The target was an NTPase from Chloroflexota, with this sequence: MTAPALWLLTGPRGAGKTLFCRRFAEHARAAGWEAAGLLSPAVFENGVKTGILAENLQTGETRPLASAASRPPFDLQLGDWFFDRAALDWGSRVLEDSLPCDLLIVDELGPLELLRAAGWASALPALRQTAYRLGLIVVRTELAANARAALPVAGTIHLDRSSAPEAEALRWWEQLSGDSPA

The starting binder was a nanobody of 124 residues: QVKLEESGGGLVQAGGSLRLSCAASERSDGILKMAWFRQAPGAEREFVAVINWSNGSTYYADSVKGRFTISRDNAKVTVYLQMNNLKREDTAVYFCAVKVLRYNDGQEYRKIYWGQGTQVTVSS

In silico complex, binder last:
Amino acid sequence: MTAPALWLLTGPRGAGKTLFCRRFAEHARAAGWEAAGLLSPAVFENGVKTGILAENLQTGETRPLASAASRPPFDLQLGDWFFDRAALDWGSRVLEDSLPCDLLIVDELGPLELLRAAGWASALPALRQTAYRLGLIVVRTELAANARAALPVAGTIHLDRSSAPEAEALRWWEQLSGDSPA
Amino acid sequence: QVKLEESGGGLVQAGGSLRLSCAASERSDGILKMAWFRQAPGAEREFVAVINWSNGSTYYADSVKGRFTISRDNAKVTVYLQMNNLKREDTAVYFCAVKVLRYNDGQEYRKIYWGQGTQVTVSS
Repeated sequence: MTAPALWLLTGPRGAGKTLFCRRFAEHARAAGWEAAGLLSPAVFENGVKTGILAENLQTGETRPLASAASRPPFDLQLGDWFFDRAALDWGSRVLEDSLPCDLLIVDELGPLELLRAAGWASALPALRQTAYRLGLIVVRTELAANARAALPVAGTIHLDRSSAPEAEALRWWEQLSGDSPA
Repeated sequence: QVKLEESGGGLVQAGGSLRLSCAASERSDGILKMAWFRQAPGAEREFVAVINWSNGSTYYADSVKGRFTISRDNAKVTVYLQMNNLKREDTAVYFCAVKVLRYNDGQEYRKIYWGQGTQVTVSS
């Protein structure tokens, strides 16, 4: 039986990383695995990203997490976005309550978490506990080295805009879940 | 709601063995997993082992693999941790955890309950 493994998912915006994560979780659940974690789906208005949701992967419950504009309750500026502090706290609790599980997904850890000890940075100790069979963490390509320094990363899945994210999710699920080497 | 009672900790010499037990003090329906964690002084709590309740599958932290075995007794709602070839690095408070399926107004959710911990001390 192999040790728990944490994998990074990288790629540019629009490569389908969130769709990959959802399909990967669906495959895990079909195999009897408990999938849990936190997603950050984008909110679009007229083709423009205007906000971010926090979504509990296990339950489907969401909170508006961030807005492109400063307006209540989005008054905590972190990078280029204005966050709702209560939604950040909620997301931290979701991550804590996800473990132990079989598949943990965190979409996304960014510069705030990896460089500035902000946002969901409290998730890093939980991820190091490795109370999962498989973990999948979405990280920008340029932050992959920072993620490897902070977390026990076993490997990286790289998508680009020509990738078929649903097919890649199945292919990687089969590679990582089944006859994984010891 | 679910209370967990750990037992079996104590002082043991390096190379020795201990068996930990963790029993629910009241019946717990909907158990998904039971697990062991540990925390040494000044350190973060770390995962040790987990057993999936429905099918008995297990997985372990690298640091204990091959030395520790998690097992269960479904009828007693009890999980065990057999710890062999103990090392000084295994000295810690060991915590039992259970992840259960719960319902509120017909909606499913998951909840984790933790035990109080039992001390394991490995002497040279």

The site consisted mostly of target loops. The stretch from D97 to D102 offered acidic side chains, backbone hydrogen-bonding groups and the nonpolar pair P100 and C101. Around it lay the target's G32 and E34, Q58 and T59, the segment from T130 to R133, and the amino terminus. Both chains are numbered sequentially, with no antibody scheme applied.

At the outset, binder K33 in CDR1 formed salt bridges with target E34 and D102, and binder Y59 in CDR2 lay against target A131, Y132 and R133. CDR3 contributed K99, R110 and I112, and the framework added further contacts. All structures and effects on binding described here were computed by a predictive model, not measured in a laboratory.

The first round tested R110Y's single substitution in binder CDR3, R110→Y, and the prediction was a regression from the starting design. The arginine had rested against target Q58, whereas the tyrosine variant could not be placed with confidence. Losing a positive charge near an acidic surface may have mattered in this sequence, but there were no reliable new contacts to confirm it. The starting design remained the running best.

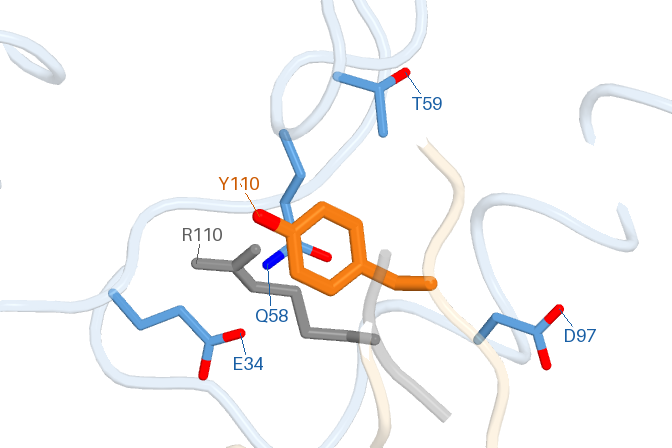
Binder mutation R110→Y is shown with the old side chain in gray, the new one in orange, and target E34, Q58, T59 and D97 in blue. These views use one predicted model apiece and draw its polar contacts as dashes; the text goes by what most predictions agree on, which may be fewer bonds.

Within the binder, the I112→L mutation of round two increased predicted affinity for the target. This CDR3 side chain exchanged a contact with target D97 for one with P100. Leucine branches farther from the backbone than isoleucine, and a proline ring was probably a better partner for a hydrocarbon than an aspartate had been. L112 was carried forward.

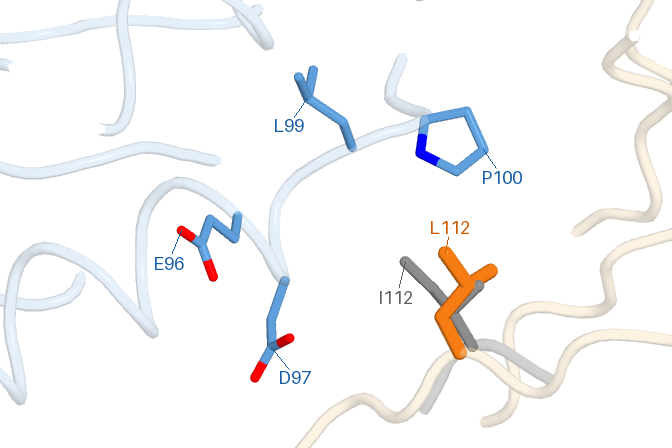
Binder mutation I112→L is shown with target D97, L99 and P100.

Once K33→Y was introduced in round three, the nanobody became a far weaker binder in the model. The lysine had lain along target P100 and C101 while pairing with E34 and D102, and no dependable pose emerged with tyrosine. A rigid, bulky ring may have fitted poorly where a flexible chain had been, and the mutation was dropped.

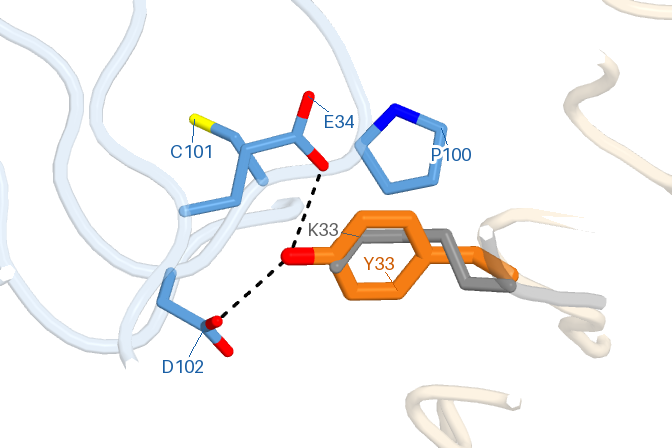
Binder mutation K33→Y is shown with target E34, P100, C101 and D102.

Round four, Y59→E, was computed to be a large regression from the running best. The binder's tyrosine had covered target A131, Y132 and R133 and hydrogen-bonded to the backbone of C101, A131 and Y132. Glutamate left the placement uncertain, plausibly because it removed the ring and brought a negative charge near target D102.

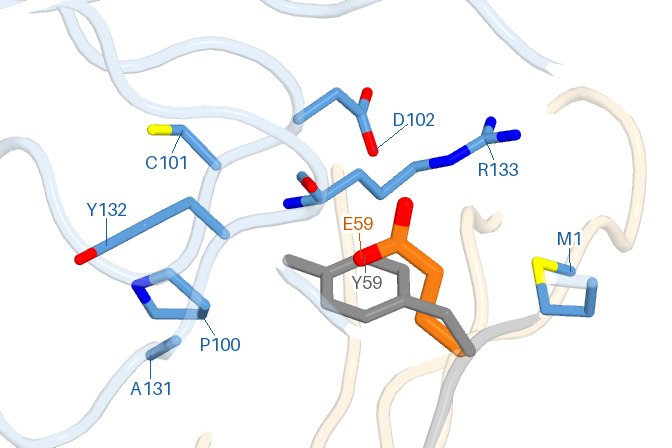
Binder mutation Y59→E is overlaid on the earlier pose, near target D102, A131, Y132 and R133.

In round five, T58→D/Y59→R/L112→G sharply decreased the binder's predicted affinity. Binder T58 had only grazed target M1, but the other mutations removed the ring lying on target A131 to R133 and the leucine on target P100. No convincing complex was found. Lost packing was a likely cause, though the blame could not be divided among the mutations.

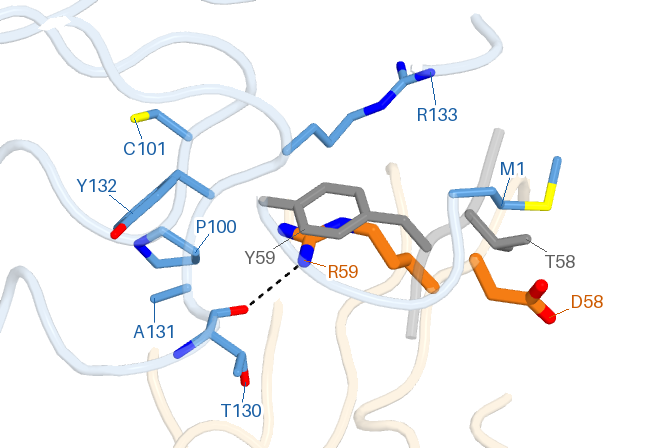
Binder mutations T58→D/Y59→R are shown with target M1, A131, Y132 and R133.

With L32→N/Y59→N in round six, the nanobody was expected to bind more weakly. Binder position 32, in CDR1, brushed target E34 both before and after. The asparagine at 59 only skimmed target P4, T130 and Y132, suggesting that it was too small to stand in for the ring. New contacts elsewhere, including binder F37 on target P100, did not compensate.

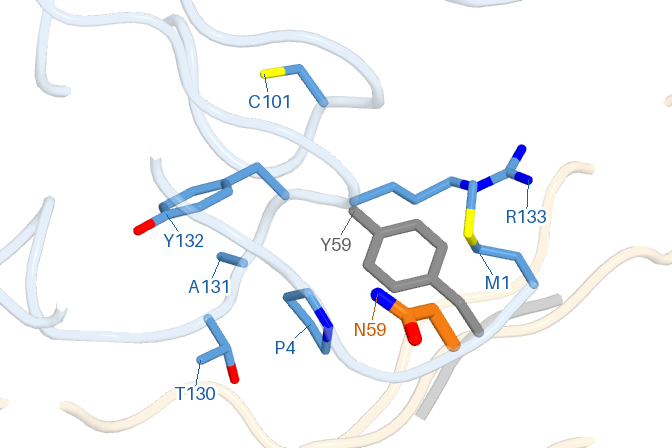
Binder mutation Y59→N is shown with target P4, T130, A131, Y132 and R133.

Round seven, K33→M/Y59→F, gave a predicted improvement on the running best. Methionine gave up the lysine's salt bridges but stayed against target E34 and C101. Phenylalanine gave up the tyrosine's hydrogen bonds but stayed against target A131, Y132 and R133. Meanwhile binder F37 reached target P100, binder N52 hydrogen-bonded to the backbone of target G32, and the backbone of binder T58 bonded to target R133.

Shape therefore seemed to matter more at the mutated positions than the polar groups, which are costly to strip of water. Neither mutation was tested alone, and both were carried forward.

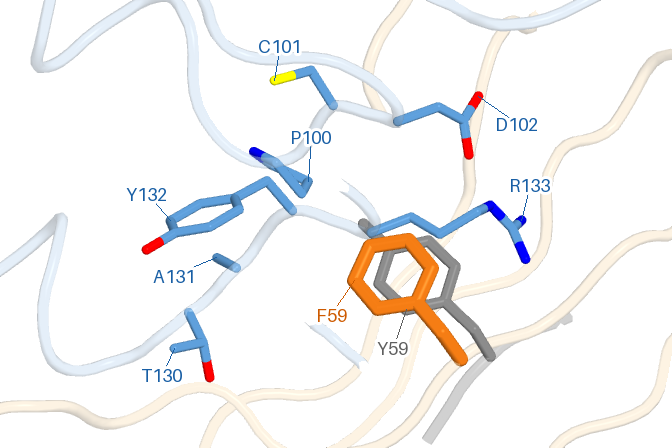
Binder mutation Y59→F is shown with target C101, A131, Y132 and R133.

The S57→Y/K99→R/L112→R mutations of round eight lowered the modelled affinity. In CDR2, tyrosine replaced a hydrogen bond to target R133 with packing, and binder T58 lost its backbone bond to that residue. Binder R99 kept bonds to target Q58 and P100 but lost the lysine's contacts with target E34 and S98. Binder R112 left target P100 for a salt bridge with D97 and a bond to the backbone of L99. The new interactions apparently did not repay those given up.

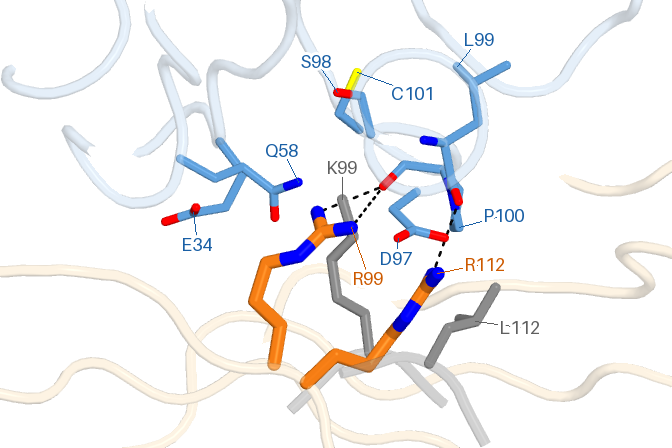
Binder mutations K99→R/L112→R are shown with target E34, Q58, D97 and P100.

After K99→S/R110→Y/L112→Q in round nine, predicted binding became much weaker. In the running best, binder K99 had hydrogen-bonded to target Q58 and the backbone of S98 and P100, binder R110 had paired with target E34, and binder L112 had rested on target P100. Changing all of them left no trustworthy pose. Serine probably lacked the lysine's reach, although its effect was not isolated.

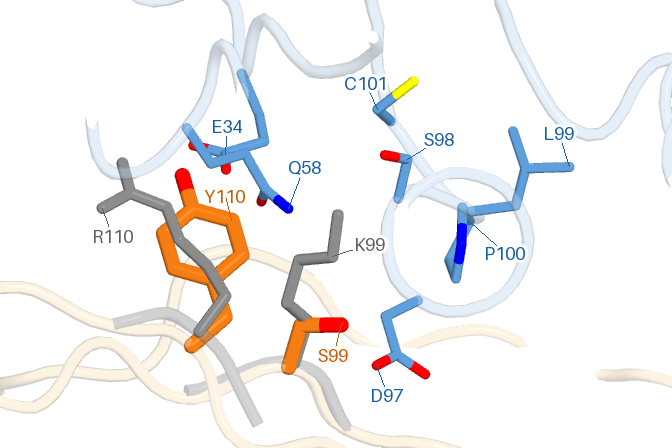
Binder mutations K99→S/R110→Y are overlaid on the earlier pose, near target E34, Q58, S98 and P100.

Round ten, N52→S/Y109→L, was a predicted step back from the running best. Binder N52 in CDR2 had linked the backbone of target G32 with target D102, and the shorter serine held no lasting contact. The backbone bond from binder T58 to target R133 also disappeared. Because CDR3 position 109 only grazed target T59 with either side chain, the loss of asparagine seemed the likelier cause.

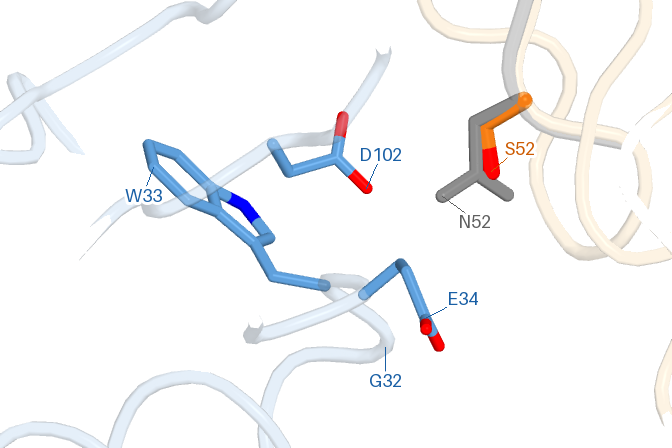
Binder mutation N52→S is shown with target G32, W33, E34 and D102.

In round eleven, L32→T/Q107→T/R110→Y raised the binder's computed affinity. The threonine at 32 hydrogen-bonded to target E34, which leucine had scarcely reached, while CDR3 position 107 made no stable contact in either form. The tyrosine at 110 surrendered the arginine's salt bridge to target E34 and hydrogen bond to Q58, and lay across Q58 and T59. Target P100 gained contact with binder M33 and lost it with binder F37.

R110→Y alone had been unfavorable in the starting design, so its worth appeared to depend on its surroundings. Perhaps the new threonine supplied target E34 with a replacement partner. All three mutations were carried forward, with the credit unassigned.

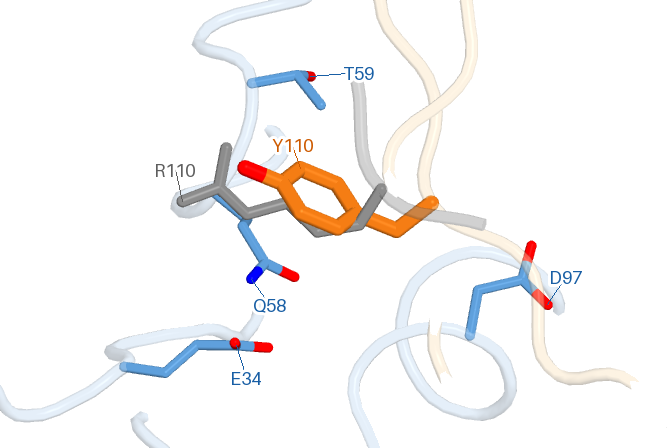
Binder mutation R110→Y is shown with target E34, Q58, T59 and D97.

Once S54→K/L112→V was introduced in round twelve, the nanobody was predicted to bind neither appreciably tighter nor weaker. In CDR2, serine had just brushed target G32, and lysine found no steady partner. Valine at 112 touched target D97 instead of P100, as the similarly branched isoleucine once had. Small shifts elsewhere may have evened the balance, and the running best was retained.

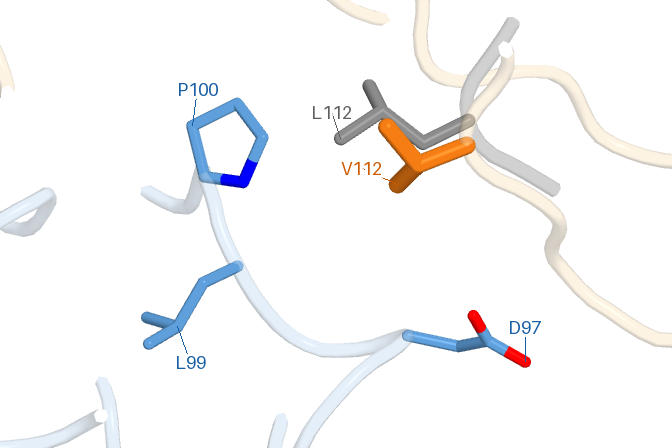
Binder mutation L112→V is shown with target D97, L99 and P100.

Round thirteen, S57→R/T58→I/F59→L, fell far below the running best in the prediction. Arginine lay against target W33 and R133 without the serine's hydrogen bond, and binder N52 lost its bond to target G32. Isoleucine preserved the backbone bond to target R133, while leucine kept target A131 to R133 but traded C101 for P4. Much of the packing survived, so the cost may have lain in the lost hydrogen bonds and the closeness of two arginines.

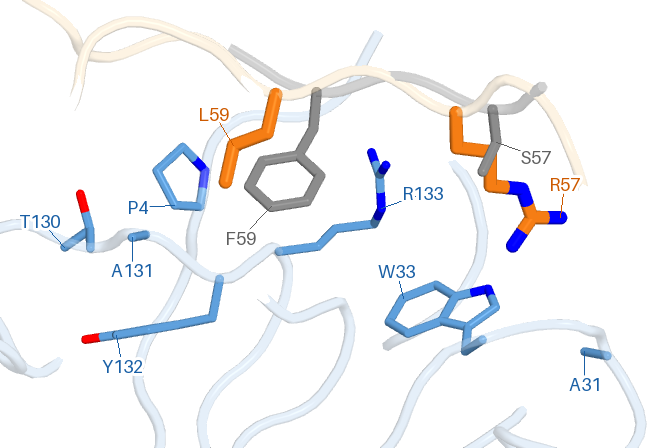
Binder mutations S57→R/F59→L are shown with target P4, W33, A131, Y132 and R133.

On its own, in round fourteen, S57→R greatly decreased predicted affinity. The arginine formed a salt bridge with target D179, but the hydrogen bond to target R133 was gone. This mutation was thus enough for a setback like the preceding one. A small hydroxyl group apparently suited the approach to target R133 better than a long chain of like charge.

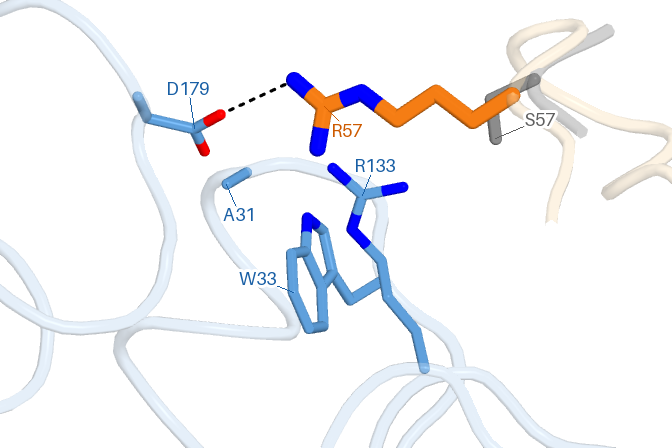
Binder mutation S57→R is shown with target A31, W33, R133 and D179.

With M33→F in round fifteen, the nanobody became a weaker binder in the model. The ring touched target E34, P100 and C101, as methionine had, and added D102. However, binder F59 lost target C101 and binder K99 lost its packing against target E34. Together with the earlier tyrosine at this position, the result suggested that an aromatic ring crowded its neighbors.

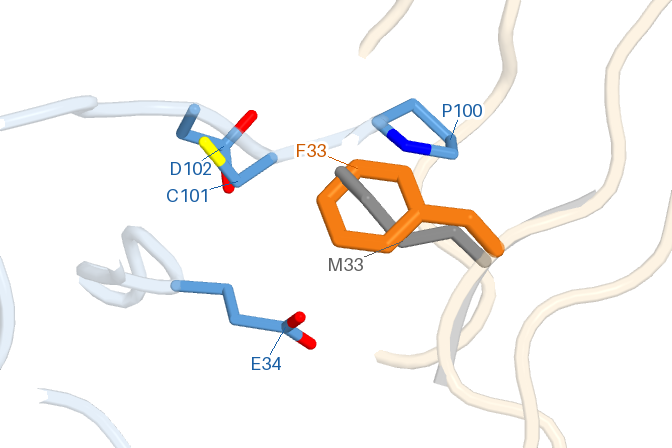
Binder mutation M33→F is shown with target E34, P100, C101 and D102.

Round sixteen, T58→W/F59→W/L112→Q, was a steep computed regression from the running best. Binder W58 lost the backbone bond to target R133 and hardly reached M1. Binder W59 kept the phenylalanine's partners, adding target D102 and a bond to the backbone of T130. Glutamine exchanged packing on target P100 for a bond to the backbone of L99. The tryptophans may have displaced CDR2, but the contacts alone did not explain so large a loss.

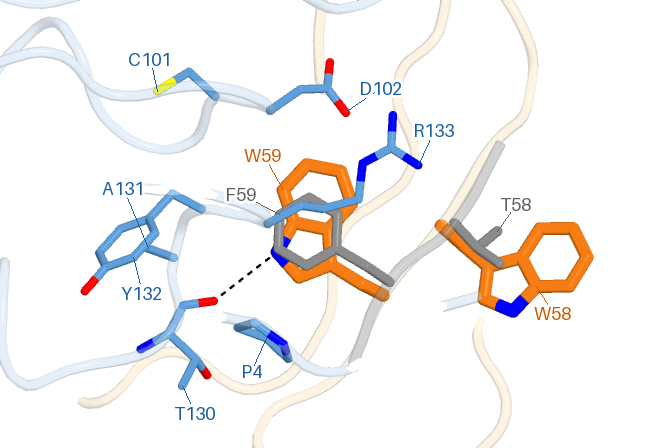
Binder mutations T58→W/F59→W are shown with target C101, D102, T130, Y132 and R133.

The S28→A mutation of round seventeen left the binder's expected affinity essentially unaltered. Neither side chain at this CDR1 position held a consistent contact with the target, so removing the hydroxyl presumably changed little at the interface. The mutation was not kept.

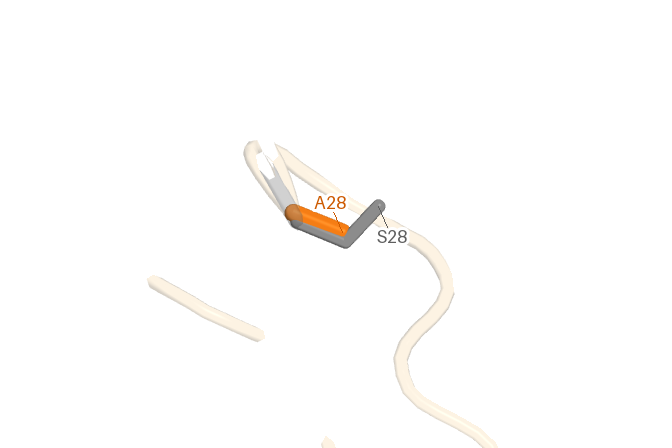
Binder mutation S28→A is shown with no target residue near enough to draw.

Once A35→F/Y110→E was introduced in round eighteen, predicted binding became far weaker. Binder A35 in CDR1 had sat at the edge of target P100, binder Y110 had covered target Q58 and T59, and the variant could not be positioned reliably. Phenylalanine may have lacked room, or glutamate may have been repelled by the acidic surface. The round did not separate these possibilities.

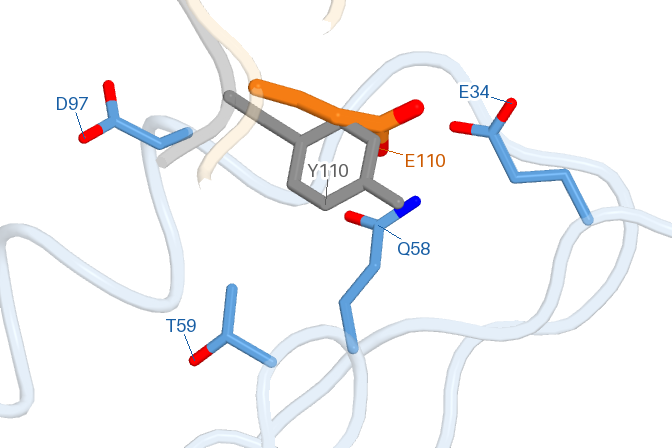
Binder mutation Y110→E is overlaid on the earlier pose, near target E34, Q58, T59 and D97.

The best design overall came from round eleven and carried L32→T/K33→M/Y59→F/Q107→T/R110→Y/I112→L. It was predicted to bind far better than the starting nanobody, with a confidently modelled interface.

Its sequence was: QVKLEESGGGLVQAGGSLRLSCAASERSDGITMMAWFRQAPGAEREFVAVINWSNGSTFYADSVKGRFTISRDNAKVTVYLQMNNLKREDTAVYFCAVKVLRYNDGTEYYKLYWGQGTQVTVSS

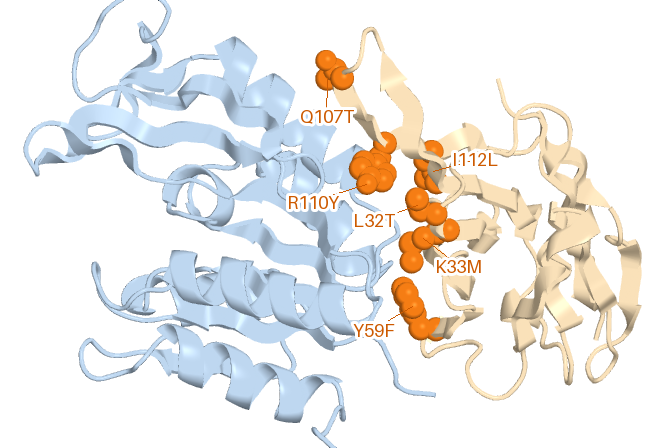
The final complex is shown with the target in pale blue, the binder in pale orange, and the side chains that differ from the start as orange spheres.

Against this target, the predictions favored well-fitted nonpolar side chains at the center of the interface. These were a flexible methionine at binder position 33 against target E34, P100 and C101, a phenylalanine at 59 against target C101 and A131 to R133, and a leucine at 112 on target P100, although a variant with valine there did about as well.

Around that center they favored closely placed polar groups: binder T32 for target E34, binder N52 for target G32 and D102, binder S57 and the T58 backbone for target R133, and binder K99 for target E34, Q58 and the backbone of S98 and P100. Tyrosine at binder position 110 was favored only alongside other mutations, and several of the other preferences also rested on grouped changes.

The predictions disfavored aromatic rings at binder position 33, arginine at 57 and glutamate at 59, and every variant with something other than phenylalanine or tyrosine at 59 fared worse. An added salt bridge or a larger side chain brought no predicted benefit when it came at the expense of the hydrogen bonds to target R133.